Editing an antibody Fv against a Stenotrophomonas transcriptional regulator

The target was a transcriptional regulator from Stenotrophomonas, or possibly one domain of it.

Target sequence: MPSQLAQPSTRQRFGNRLQVARKAMGLTQQQLGTRIGLEIDVAATRINRYERGVHDPDSETAQRLAKELGLPLAYLYSDNDILAEAILTFAKLPLESQEEALSLLKSLVNRQPGDKSPE

Starting Fv, with VH and VL each numbered sequentially: VH: EVQLVESGGGLVQPGGSLRLSCAASGFSSENSQSHWVRQAPGKGLEWVAYIAFFGGSSSYADSVKGRFTISADTSKNTAYLQMNSLRAEDTAVYYCARNEGKEDDDDSDTSTNKMEYWGQGTLVTVSS VL: DIQMTQSPSSLSASVGDRVTITCRASQSIGNYLAWYQQKPGKAPKLLIYSASSLQSGVPSRFSGSRSGTDFTLTISSLQPEDFATYYCQQNWGKQWTFGQGTKVEIK

The predicted pose of the binder on its target:
Amino acid sequence: MPSQLAQPSTRQRFGNRLQVARKAMGLTQQQLGTRIGLEIDVAATRINRYERGVHDPDSETAQRLAKELGLPLAYLYSDNDILAEAILTFAKLPLESQEEALSLLKSLVNRQPGDKSPE
Amino acid sequence: EVQLVESGGGLVQPGGSLRLSCAASGFSSENSQSHWVRQAPGKGLEWVAYIAFFGGSSSYADSVKGRFTISADTSKNTAYLQMNSLRAEDTAVYYCARNEGKEDDDDSDTSTNKMEYWGQGTLVTVSS
Amino acid sequence: DIQMTQSPSSLSASVGDRVTITCRASQSIGNYLAWYQQKPGKAPKLLIYSASSLQSGVPSRFSGSRSGTDFTLTISSLQPEDFATYYCQQNWGKQWTFGQGTKVEIK
């Protein structure tokens, strides 16, 4: 059940998304850590600390994590879950479909209530 | 409860193509991985490919790399194996196998690295 | 690729015998090894995961162990339903690999 408390921090969101993705791939923390270049004897501890939000990976480590999990880096850092899902879904599309989806999104922005609608 | 049903096997000429499907029920599509394992007549098991439904990360055995493509449709809880440039040595029974990802099993050494559930297999025959 | 060398390729045994089957990995794979049983015309069945963990519903006469890169499946007292082919399988790497199998036949 989601918490009734304050929204998770950036560090907590990153960690939660990392854990979900890792488990979905059937990887242990040790496997993930060694695949991104961590030594086997510290790999599990380092990944666990990222997942619990105790430490931030640097930007290069975050990119290695995203690449290994097949995720856009932006997904891990997204401000909210709807945006995260949109990023992940968009990234799965072939280029032609991405262009079509972007065009549709731009069209929806132009039709928002309270915006001036070009006709 | 949990079921895996393979389909799409059959007879095909060398150089031809075939698409296998593995329809699953009783799994969350977002928290599982799908594998294909094949067995040539009278031979042992050969792991072929894997895909994670979340994110779409995939991996292939060297014997099929460049010819086979694994994909997944999360809305249908179904994995696919597109087989192109088929050869006689691809003749085998193709099994779909899956592991049910458990949310609270993050500290377990290798507990999620198993093929727990298997379909009954679908026969692919590549012959002139 | 990580190669799994399984031995013996076949063996004959009597009901009640203690049976051991070994696998050697071509490199360190930790405990990332599983054992499967397959009967003719059937899909494989998982017996052991994580080198030594018994899968739910599998009889306790099956056990697995590791020494370095050497792995052993033991059947402490062979039963009639245990005549089958057994496979080890590593799952440390991005590519998973099976051993070539061990056929256990009735003597």

All structures and binding outcomes here were predicted by computer, not measured.

The first variant combined VH F54Y and VL G93L. VH Phe54 had rested against target Ala21, Ala24, Leu71, Tyr75 and Leu88, while the backbone of VL Gly93 hydrogen-bonded to target Arg35. The pair was predicted to reduce affinity sharply, and no reliable complex emerged. A hydroxyl may have suited the greasy patch poorly, or leucine may have crowded the VL loop. The starting design remained the baseline.

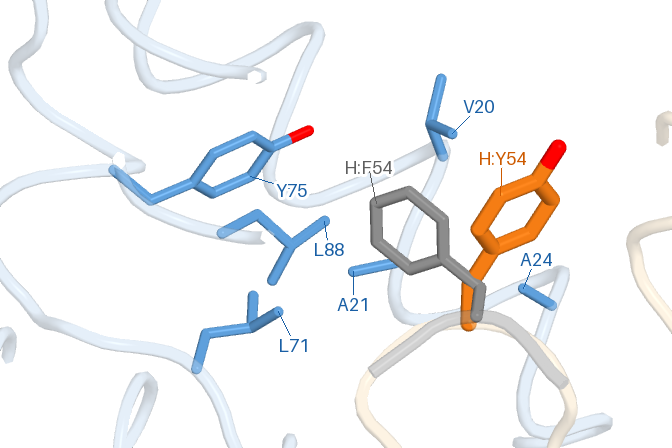
VH F54Y, laid onto the earlier pose near target Ala21, Ala24, Leu71, Tyr75 and Leu88, with the old side chain gray, the new one orange and target residues blue. Only one of the repeated predictions is pictured each time, with dashes for its possible hydrogen bonds; a bond that most other predictions lack is treated as absent in the text.

VH D109F replaced a CDR-H3 aspartate that only grazed target Thr28. The predicted strength of binding grew, and this variant became the baseline. The phenylalanine lay against target Gln30 and Ala44, and the loop's contacts changed around it. VH Asp107 gained a salt bridge to target Arg22 and, with VH Ser108, hydrogen bonds to target Gln29, while VH Thr112 and Asn113 gave up bonds. The benefit may have come from this resettling as much as from the ring.

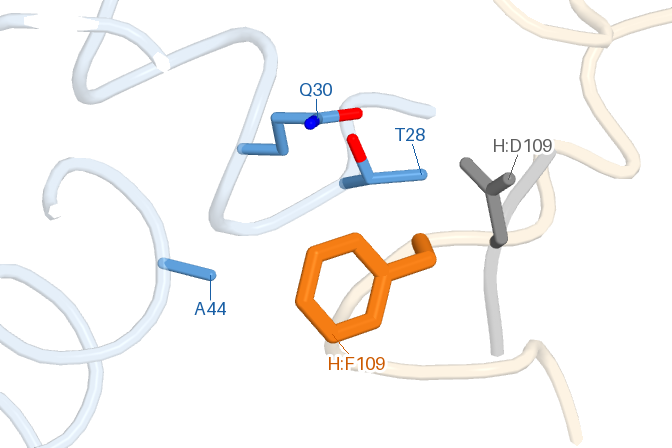
VH D109F beside target Thr28, Gln30 and Ala44.

Next came VH F109I with VL Y32R. Besides the phenylalanine, this removed a tyrosine that hydrogen-bonded to target Thr28 and Gln30 and leaned on Thr28 and Gln31. Introduced together, the edits were a predicted setback and were dropped. Isoleucine found no lasting contact, arginine kept the packing without the hydrogen bonds, and VH Asp107 and Ser108 lost their bonds to target Gln29. Either edit could have been responsible.

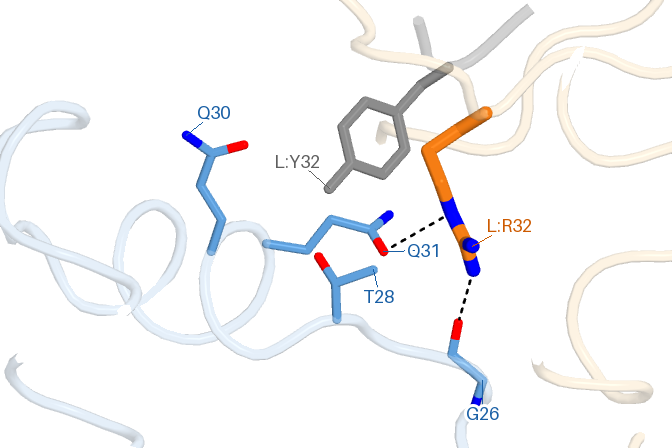
VL Y32R beside target Gly26, Thr28, Gln30 and Gln31.

VH F53A and F54G removed neighboring rings, the first just brushing target Lys92 and the second covering the hydrophobic patch around target Leu71. One would expect this variant to bind more weakly than the baseline, and it was set aside. VH Ala53 reached target Ala24, but glycine made no stable contact, the pose shifted, and CDR-H3 lost bonds to target Arg22 and Gln29. VH Phe54 may have been anchoring the Fv's orientation.

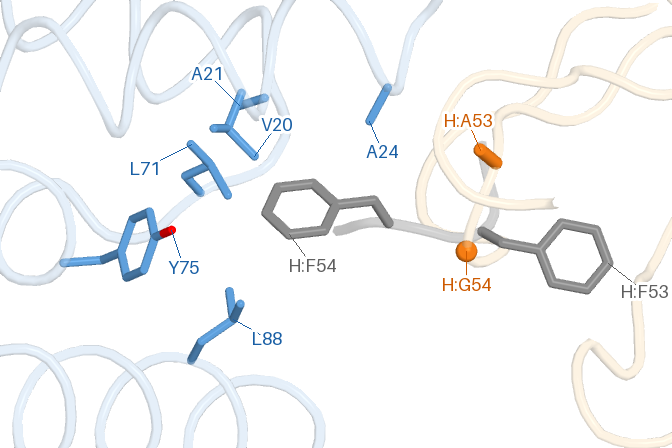
VH F54G and F53A near target Val20, Ala21, Ala24, Leu71, Tyr75 and Leu88.

VH E100I changed a residue with no persistent target contact, and the accompanying VH F109G removed the ring from target Gln30 and Ala44. The pair was predicted to be roughly affinity-neutral, so the baseline stood. Isoleucine stayed clear of the target and glycine only skimmed target Thr28. VH Ser108 lost hydrogen bonds, while VH Asn113 regained one to target Gln31. Unless the isoleucine compensated, the ring was dispensable, and the earlier gain may have owed more to removing the aspartate.

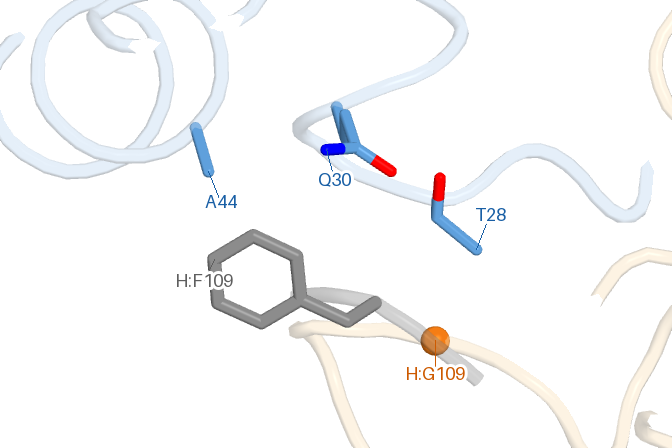
VH F109G beside target Thr28, Gln30 and Ala44.

VH S57Y was paired with VL W92A. The serine had touched target Met25, while the tryptophan spread across target Gln30, Gln31, Thr34 and Ile40, its backbone bonding to Gln31 and Arg35. Modelled binding weakened, and neither edit was kept. Tyrosine reached target Met25, Glu68 and Leu69, but alanine hardly met the target, and VL Lys94 lost its packing against target Arg35. Losing the broad indole surface was the likelier cause, although it was not tested alone.

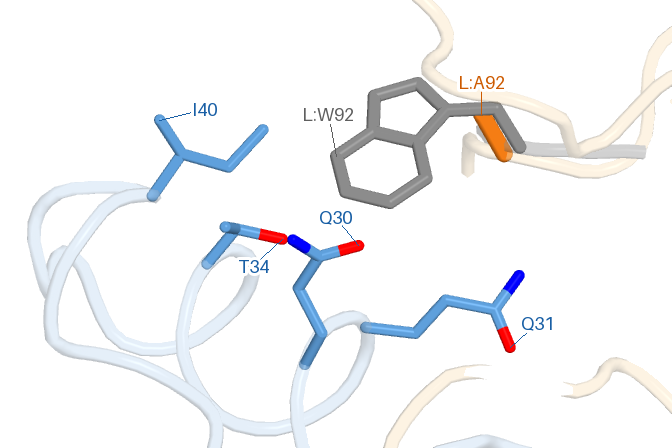
VL W92A beside target Gln30, Gln31, Thr34 and Ile40.

VH Q33R altered a glutamine that hydrogen-bonded to the backbone of target Ala24 and sat against Met25. This single edit was a severe setback for predicted binding, gave no trustworthy pose, and was discarded. Glutamine suits the exposed backbone at a helix end. Arginine was probably too long for that spot, and it brought positive charge toward a region containing target Lys23 and Arg35.

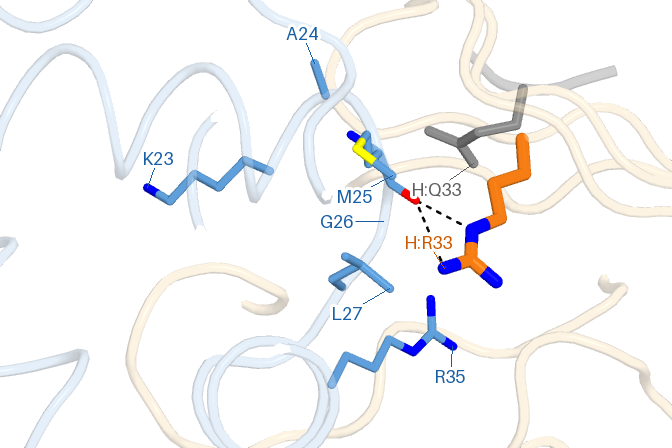
VH Q33R near target Lys23, Ala24, Met25, Gly26, Leu27 and Arg35.

VH E30R and S57G changed a glutamate at the fringe of target Ala24 and the serine against target Met25. One would expect this variant to bind more tightly, and it became the baseline. Both new residues made only glancing contacts, arginine with target Val20 and Ala24 and glycine with Met25 and Leu69. VH Asn31 and Phe54 gained packing against target Lys23 and Val20, respectively. The loops may have seated better, but the contacts did not single out either edit.

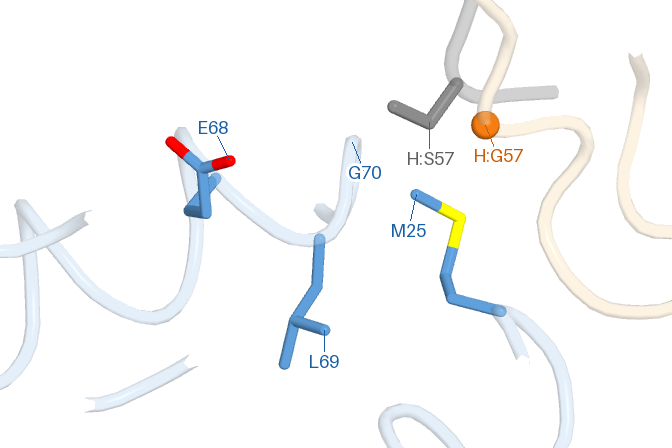
VH S57G near target Met25, Glu68, Leu69 and Gly70.

VH A52V and F109H replaced the alanine against target Met25 and the ring against target Gln30 and Ala44. The combination was predicted to be strongly affinity-reducing and was dropped. Histidine retained only target Gln30. Valine touched target Ala24 and Met25, but VH Gln33 traded its Ala24 bond for one to the Met25 backbone and lost its packing there. Since glycine had been tolerated at VH position 109, crowding by the branched valine seemed the better explanation, though unproven.

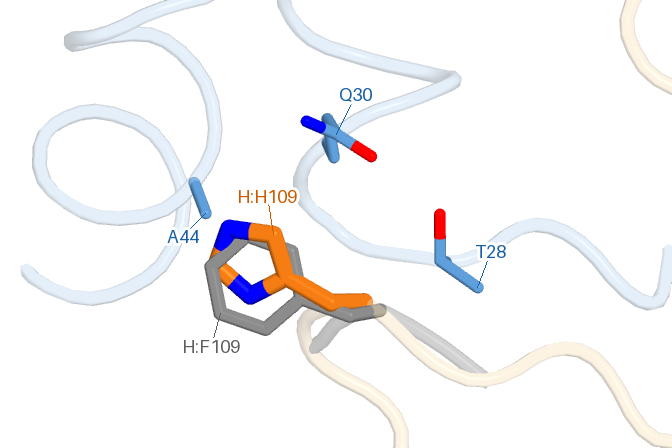
VH F109H beside target Thr28, Gln30 and Ala44.

VH D107Y came with VH N113Y. The aspartate had formed salt bridges to target Arg22 and Lys23 and a backbone bond to Gln29, while the asparagine bonded to the target's Met25 backbone and touched Gly26. Predicted binding strength shrank, leaving the baseline unchanged. VH Tyr107 lay against target Asn48 instead, VH Tyr113 engaged target Thr28, and VH Ser108 lost hydrogen bonds to target Gln29 and Gln30. The new aromatic contacts apparently could not replace the charge pairing and backbone fit.

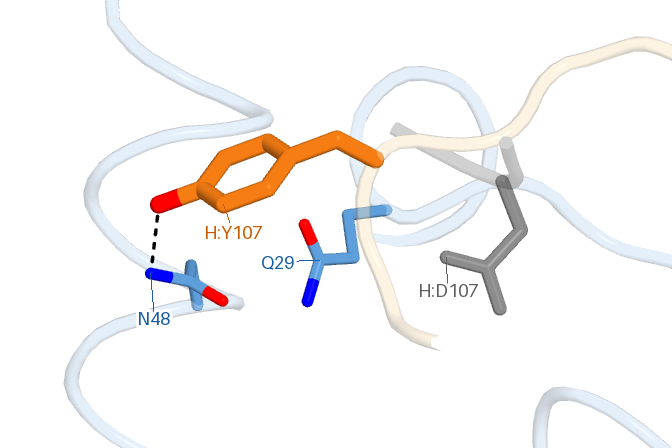
VH D107Y near target Gln29 and Asn48, with the old binder laid onto the new pose.

VH Y50D and G55N changed two lightly engaged residues, the tyrosine near target Met25 and Leu27 and the glycine near target Gly70, Leu71, Leu88 and Lys92. Together they were a predicted improvement and formed the new baseline. Aspartate made no consistent contact, but asparagine nestled against target Met25 and hydrogen-bonded to the Leu69 backbone. VH Phe54 gained contact with target Met25 and Leu71. This fit presumably outweighed VH Arg30 coming close to the like-charged target Lys92.

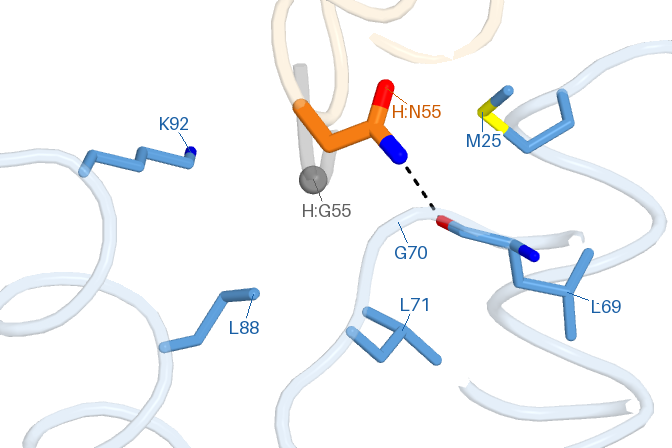
VH G55N among target Met25, Leu69, Gly70, Leu71, Leu88 and Lys92.

VH D50Y then restored tyrosine in place of the aspartate, which had no regular target partner. One would expect the revertant to bind more weakly, so aspartate stayed. Tyrosine scarcely reached target Met25, while VH Phe54 lost that residue and VH Asn31 lost target Ala24. Aspartate was therefore favored in this background, probably indirectly, by giving the neighboring loops room to settle.

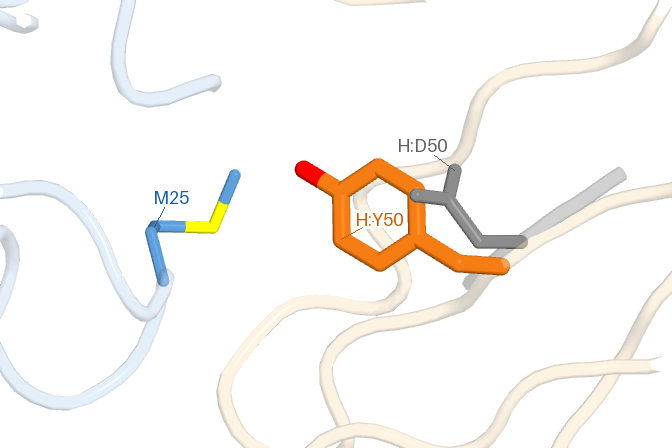
VH D50Y near target Met25.

VH Q33R returned alongside VH S108D. The glutamine had bonded to the target's Ala24 backbone, and the serine had hydrogen-bonded along target Thr28, Gln29 and Gln30. The pair was predicted to reduce affinity greatly and was not retained. Arginine bonded to the target's Met25 backbone instead, aspartate kept only faint contact, and VH Phe109 left target Gln30 and Ala44. Arginine had already been very damaging alone, so the aspartate's share was uncertain.

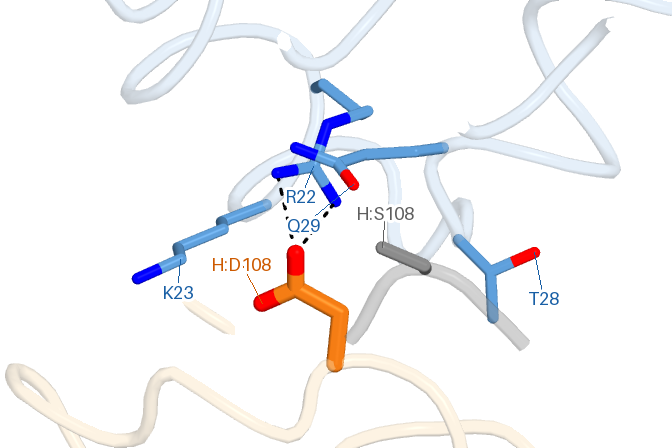
VH S108D near target Arg22, Lys23, Thr28 and Gln29, with the old binder laid onto the new pose.

VH G101A and E103L changed a glycine without steady contact and a glutamate that grazed target Lys23. Predicted binding persisted at about the same strength, and the baseline was kept. Alanine stayed off the target and leucine likewise only grazed target Lys23, suggesting that these peripheral positions mattered little.

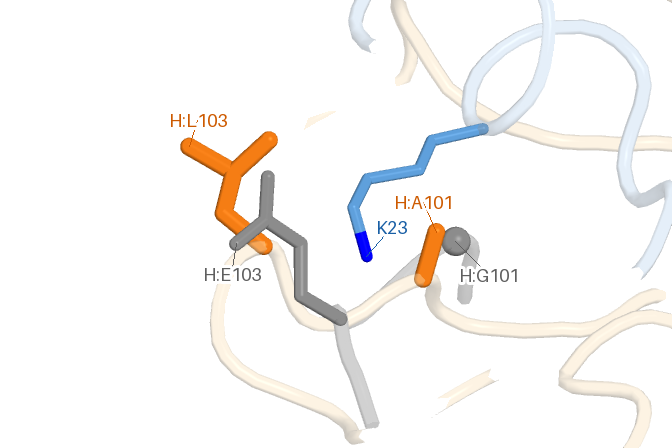
VH E103L and G101A near target Lys23.

The best design carried VH E30R, Y50D, G55N, S57G and D109F with VL unchanged. It had a confidently modelled interface and was predicted to bind far better than the start.

Its sequence: VH: EVQLVESGGGLVQPGGSLRLSCAASGFSSRNSQSHWVRQAPGKGLEWVADIAFFNGGSSYADSVKGRFTISADTSKNTAYLQMNSLRAEDTAVYYCARNEGKEDDDDSFTSTNKMEYWGQGTLVTVSS VL: DIQMTQSPSSLSASVGDRVTITCRASQSIGNYLAWYQQKPGKAPKLLIYSASSLQSGVPSRFSGSRSGTDFTLTISSLQPEDFATYYCQQNWGKQWTFGQGTKVEIK

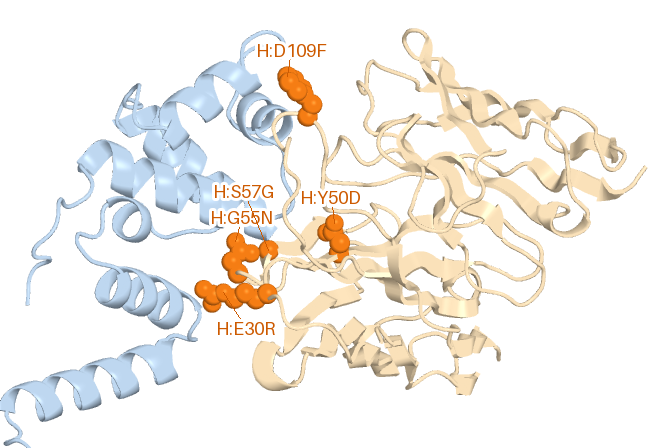
The whole final complex, with the target pale blue, the binder pale orange and side chains that differ from the start as orange spheres.

The predictions favored a close fit around target Ala24 and Met25: glutamine at VH 33, a small alanine at VH 52, phenylalanine at VH 54 reaching target Ala21 and Leu71, and asparagine at VH 55 bonding to the target's Leu69 backbone. In CDR-H3 they favored an acidic VH Asp107 facing target Arg22 and Lys23, and a small polar VH Ser108 along target Thr28 to Gln30. Phenylalanine suited VH 109 but did not appear essential. The aromatic VL Tyr32 and Trp92 covered the surface around target Gln30 and Gln31, with VL Gly93 bonding to target Arg35 and VL Lys94 pairing with target Glu68.

Several of these preferences rested on paired edits or on contacts alone. The clearest things to avoid were arginine at VH 33 and, with VH Asn55 present, tyrosine at VH 50. More tentatively, the predictions argued against adding bulk at VH 52 or VL 93, altering VH Phe54, stripping the VL aromatics, or disturbing VH Asp107 and Ser108.